Engineer: How does an antibody grip a mostly helical site where charged and polar side chains lie beside leucine and methionine? The target is a DUF3291 domain-containing protein from Bacillales.

Target sequence: MFISVTRLHLSGKRKLPGFSLHTLRSTIQLKKAPGLKFSSFNKEGWTTFWTLTVWENKEMMRNYRNTGHHLEAMKASWKLADELEYIHWESGNIPIWDECKRKLHAEYGRG

Starting antibody Fv: VH: QITLKESGPTLVKPTQTLTLTCTFSGFSLKNLYVAISWIRQPPGKALEWLASIYSDDFKVYNPSLKSRLTVTKDTSKNQVVLTMTNMDPVDTATYYCARLDYGTIHYWGQGTLVTVSS VL: DIQMTQSPSSLSTSVGDRVTITCRASQDIGNLLAWYQQKPGKAPKLLIHDASNLESGVASRFSGSGSGTDFTFTISSLQPEDVATYFCQQTYTAPATFGQGTKLEIK

Analyst: Every structure and outcome here is computed, not measured. Numbering is sequential along each chain, and residues without a chain label are the target's. Each step is compared with the reference, the best design so far.

Engineer: Heavy-chain Phe58 lies against Glu59, Arg62, Asn63 and Asn66. Is changing it to Tyr neutral?

Analyst: No, it is predicted to be beneficial and becomes the reference. The ring loses Glu59 but keeps the others, and a new hydrogen bond to Asn63 probably explains the gain.

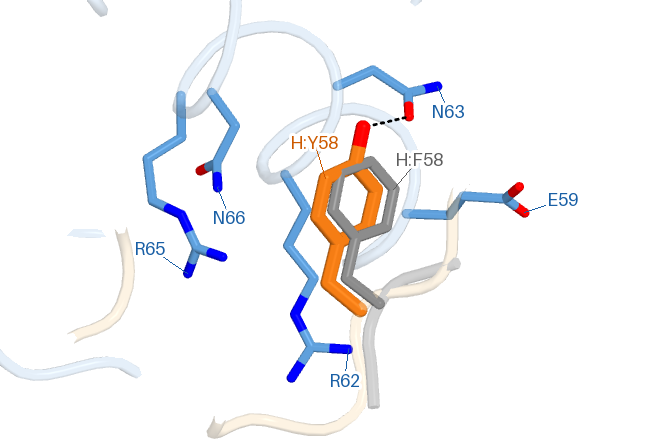
Heavy-chain Phe58 (gray) to Tyr (orange), with target Glu59, Arg62, Asn63, Arg65 and Asn66 (blue). Each close-up shows one of several predicted models, with close polar atoms joined by dashes; only those that persist from model to model count as bonds in the text.

Engineer: Heavy-chain Tyr33 contacts Arg65, Asn66, Leu71 and Met74; heavy-chain Asp57 grazes Arg62; light-chain Tyr92 meets Gly68 and His69. Is changing them to Arg, Ser and Phe, respectively, an improvement?

Analyst: No, a large predicted regression, with no reliable placement. Arginine near Arg65 may be repelled, but no single change can be blamed.

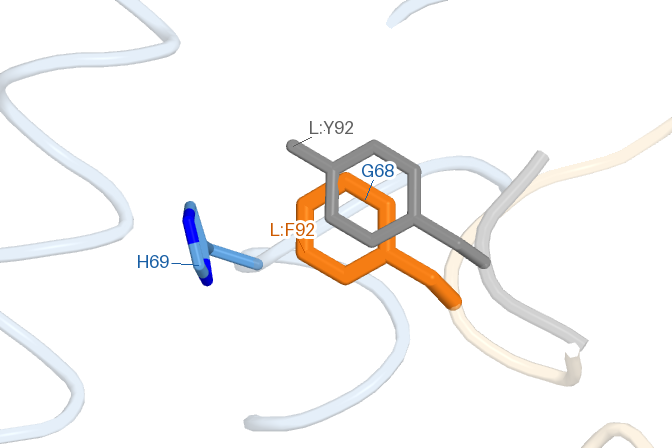
Light-chain Tyr92 to Phe, overlaid on the earlier pose, with target Gly68 and His69.

Engineer: Light-chain Asn31 brushes Glu72. Does Ser improve complementarity?

Analyst: Yes, predicted binding improves, and this becomes the reference. Serine makes no lasting target contact, so the contacts don't explain why.

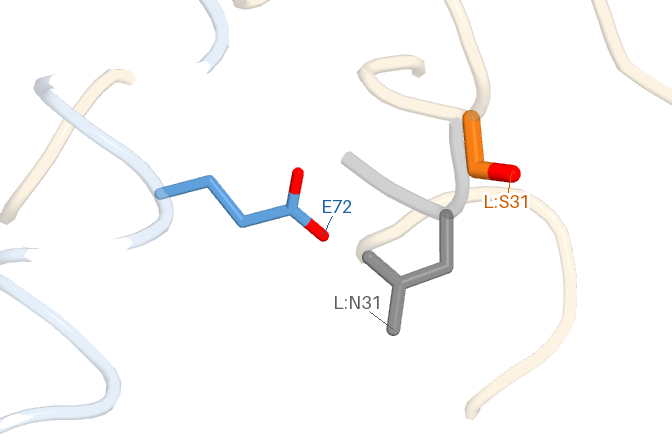
Light-chain Asn31 to Ser, with target Glu72.

Engineer: Heavy-chain Tyr102 rests on Leu71, Met74 and Lys75. Is Arg an upgrade?

Analyst: No, a steep predicted downgrade, without a dependable pose. That greasy patch probably prefers a ring to a positive charge beside Lys75.

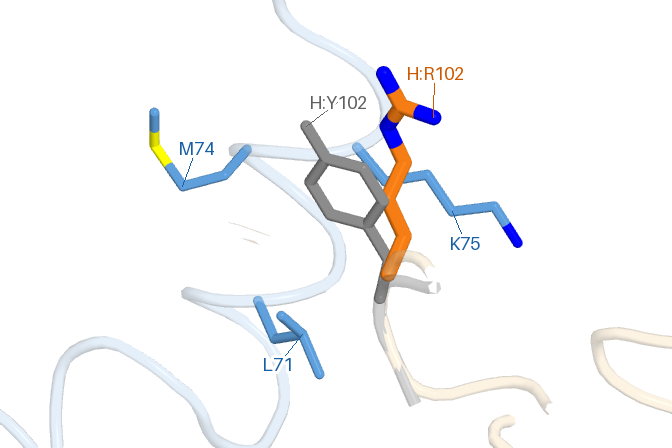
Heavy-chain Tyr102 to Arg, overlaid on the earlier pose, with target Leu71, Met74 and Lys75.

Engineer: Light-chain Tyr92 sits against Gly68, their backbones hydrogen-bonded. True or false: changing it to Leu matters little.

Analyst: False; predicted binding deteriorates. The backbone bond survives, but the packing goes, and light-chain Asp50 comes close to the like-charged Glu72. Both may contribute.

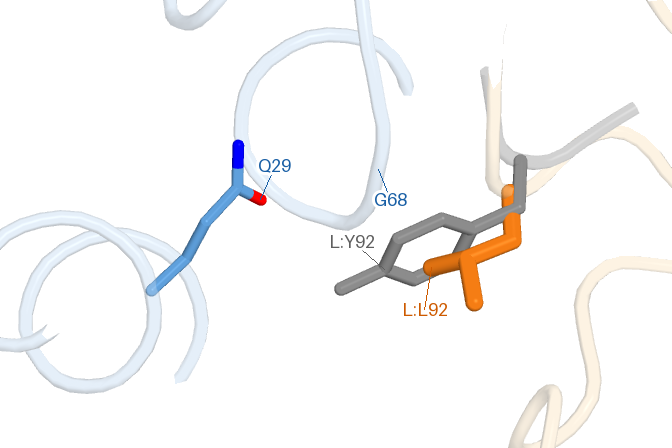
Light-chain Tyr92 to Leu, with target Gln29 and Gly68.

Engineer: Heavy-chain Leu32 touches Arg65 and Tyr86, and its backbone hydrogen-bonds to Asn66. Is Glu a neutral change?

Analyst: No, it is predicted to be very detrimental, leaving the placement uncertain. Despite the nearby arginine, this position seems to need nonpolar packing.

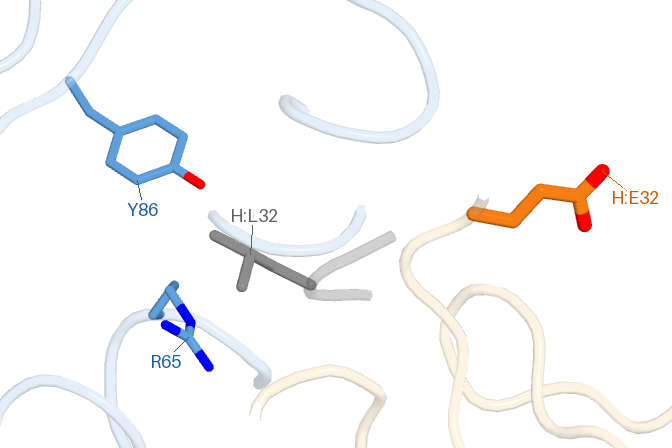
Heavy-chain Leu32 to Glu, overlaid on the earlier pose, with target Arg65 and Tyr86.

Engineer: Take heavy-chain Leu32 to Tyr, Tyr33 to Leu and Tyr54 to Gln together. All three original residues contact Asn66. Is that an improvement?

Analyst: No, a severe predicted regression, with no trustworthy pose. Packing around Asn66 may be disrupted, though this step cannot separate the changes.

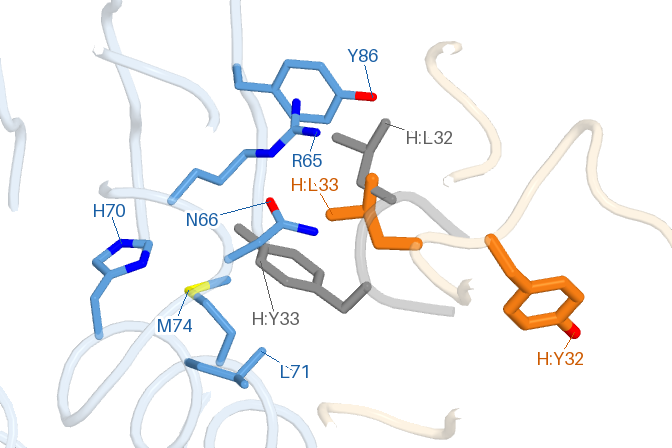
Heavy-chain Tyr33 to Leu and Leu32 to Tyr, overlaid on the earlier pose, with target Arg65, Asn66, Met74 and Tyr86.

Engineer: Does heavy-chain Tyr102 to Met improve the fit against Leu71, Met74 and Lys75?

Analyst: No, computed binding worsens sharply, and no clear pose emerges. Since methionine and arginine both fare badly, the ring's shape probably matters beyond greasiness or charge.

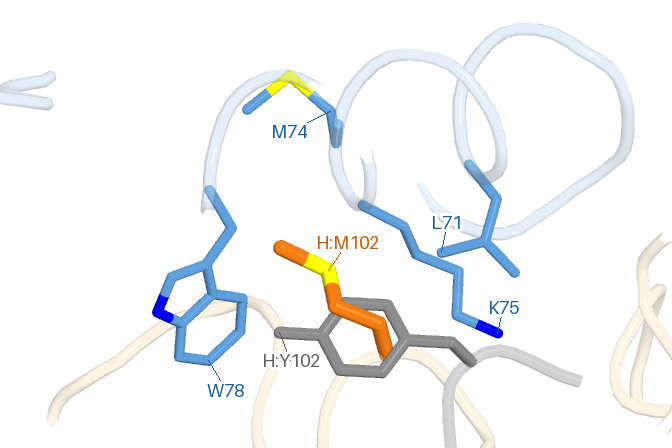
Heavy-chain Tyr102 to Met, with target Leu71, Met74, Lys75 and Trp78.

Engineer: Heavy-chain Tyr33 spans Arg65, Asn66, Leu71 and Met74. Is Asn an upgrade?

Analyst: No, a major predicted downgrade. Asparagine hydrogen-bonds to Arg65, but the pose shifts: heavy-chain Leu32 loses its Arg65 packing and Asn66 bond, and heavy-chain Tyr54 leaves Asn66. The ring apparently helps seat its neighbours.

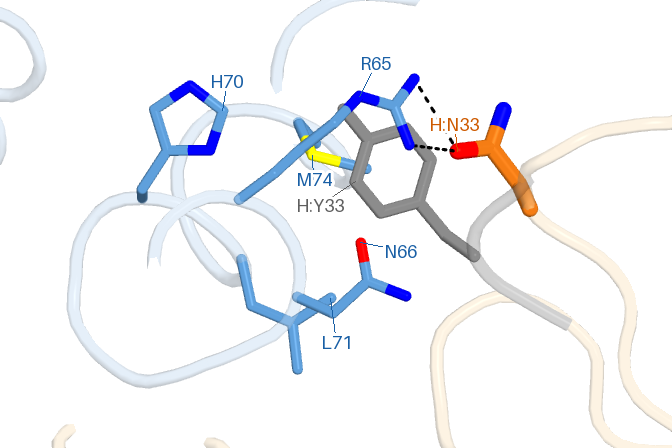
Heavy-chain Tyr33 to Asn, with target Arg65, Asn66, Leu71 and Met74.

Engineer: True or false: against those same residues, heavy-chain Tyr33 to Leu alone makes little difference.

Analyst: False; modelled binding deteriorates greatly, without a settled placement. Leucine is hydrophobic but presumably lacks the broad, flat face needed here.

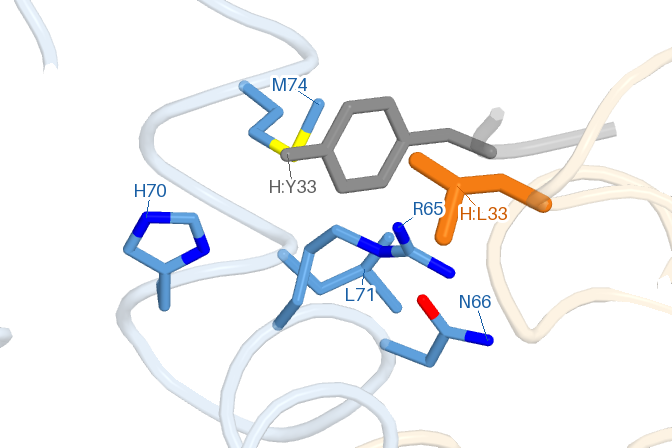
Heavy-chain Tyr33 to Leu, with target Arg65, Asn66, Leu71 and Met74.

Engineer: Heavy-chain Tyr54 leans on Asn66. Is changing it to Ser neutral?

Analyst: No, it is strongly detrimental in the prediction. Serine hardly reaches Asn66, and heavy-chain Leu32 and Tyr33 lose their contacts with it, although the latter gains a hydrogen bond to His70. The lost bulk may have braced that cluster.

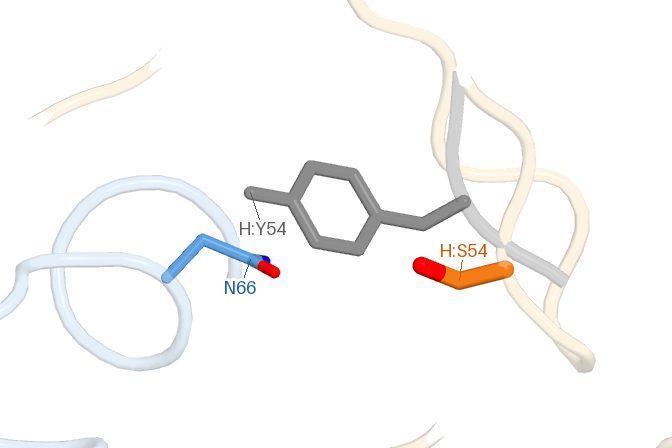
Heavy-chain Tyr54 to Ser, with target Asn66.

Engineer: Heavy-chain Leu32 meets Arg65, Asn66 and Tyr86; heavy-chain Gly103 skims Leu71; light-chain Tyr92 holds Gly68. Are Asn, Ser and His, respectively, an improvement?

Analyst: No, together they give a large computed regression and no convincing pose. Lost nonpolar packing is plausible, but each change's share is unknown.

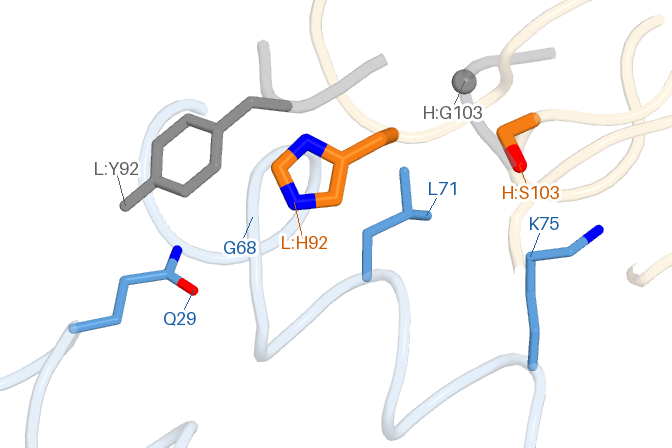
Light-chain Tyr92 to His and heavy-chain Gly103 to Ser, with target Gln29, Gly68, Leu71 and Lys75.

Engineer: In the reference, light-chain Thr93 only just reaches Thr67. Does Ser improve complementarity?

Analyst: No, predicted binding is about the same, so threonine stays. Serine settles against Thr67, suggesting the extra methyl group matters little.

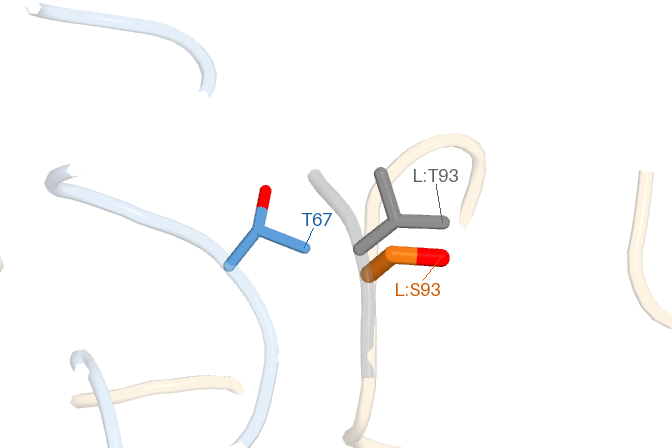
Light-chain Thr93 to Ser, with target Thr67.

Engineer: Heavy-chain Tyr33 covers Arg65, Asn66, Leu71 and Met74; light-chain Gly30 grazes His69; light-chain Ala96 has no consistent target contact. Is changing them to Phe, Ser and Ile, respectively, an upgrade?

Analyst: Yes, a predicted upgrade, and all three enter the reference. Phenylalanine keeps those contacts except Leu71, serine hydrogen-bonds to Glu72, and isoleucine finds no regular partner on the target. Keeping a ring while adding a bond may help, but no change is isolated.

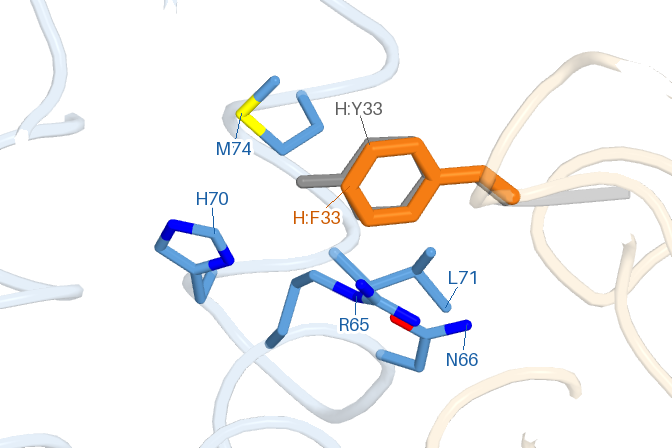
Heavy-chain Tyr33 to Phe, with target Arg65, Asn66, Leu71 and Met74.

Engineer: Heavy-chain Phe33 contacts Arg65, Asn66 and Met74. Heavy-chain Asp56 forms salt bridges with Arg62 and Arg65, and light-chain Asp50 with Lys75. True or false: changing them to Asn, Thr and Ser, respectively, matters little.

Analyst: False; predicted binding deteriorates badly, with no credible placement. Removing the ring and both charges probably costs packing and electrostatic attraction, in unknown proportions.

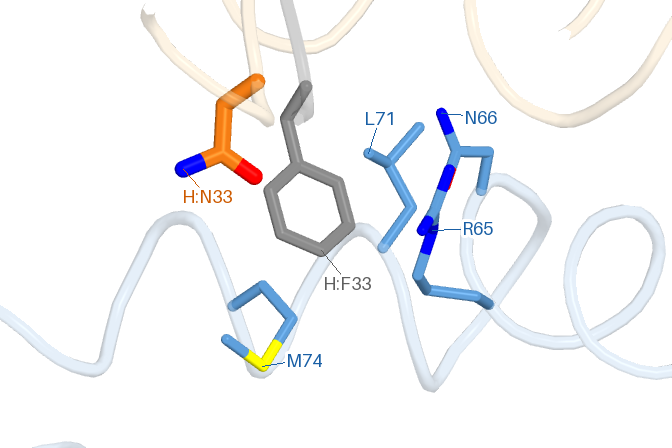
Heavy-chain Phe33 to Asn, overlaid on the earlier pose, with target Arg65, Asn66, Leu71 and Met74.

Engineer: Which design is best overall?

Analyst: The one combining heavy-chain Tyr33 to Phe and Phe58 to Tyr with light-chain Gly30 to Ser, Asn31 to Ser and Ala96 to Ile. It ranks far above the start, with moderate confidence in its predicted interface.

Final sequences: VH: QITLKESGPTLVKPTQTLTLTCTFSGFSLKNLFVAISWIRQPPGKALEWLASIYSDDYKVYNPSLKSRLTVTKDTSKNQVVLTMTNMDPVDTATYYCARLDYGTIHYWGQGTLVTVSS VL: DIQMTQSPSSLSTSVGDRVTITCRASQDISSLLAWYQQKPGKAPKLLIHDASNLESGVASRFSGSGSGTDFTFTISSLQPEDVATYFCQQTYTAPITFGQGTKLEIK

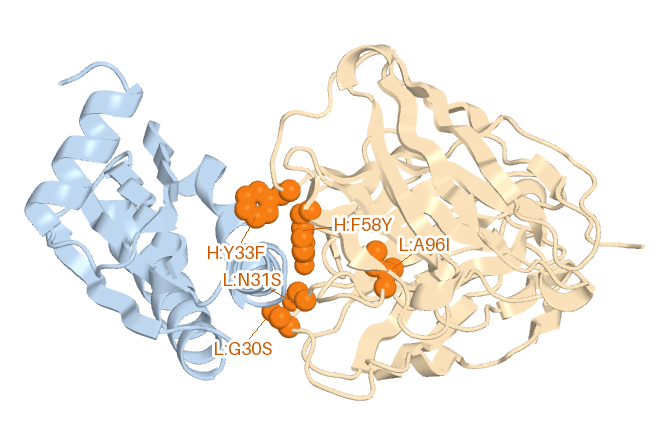
The final complex, with the target pale blue, the antibody pale orange and side chains differing from the start as orange spheres.

Engineer: What does this target want from a binder?

Analyst: The predictions favor aromatic rings at heavy-chain positions 33 and 102, around Met74, and leucine at heavy-chain 32 against Arg65 and Tyr86. They favor tyrosine at heavy-chain 58 to bond with Asn63, at light-chain 92 to cover Gly68, and at heavy-chain 54, perhaps as support, since it is not among the final design's main contacts.

Around that core, heavy-chain Asp56 and light-chain Asp50 pair with the target's positive charges, and light-chain Ser30 bonds to Glu72, though none of these positions is varied alone. The predictions argue against replacing the rings with nonaromatic side chains, even hydrophobic ones, and against a negative charge at heavy-chain 32 or a positive one at heavy-chain 102.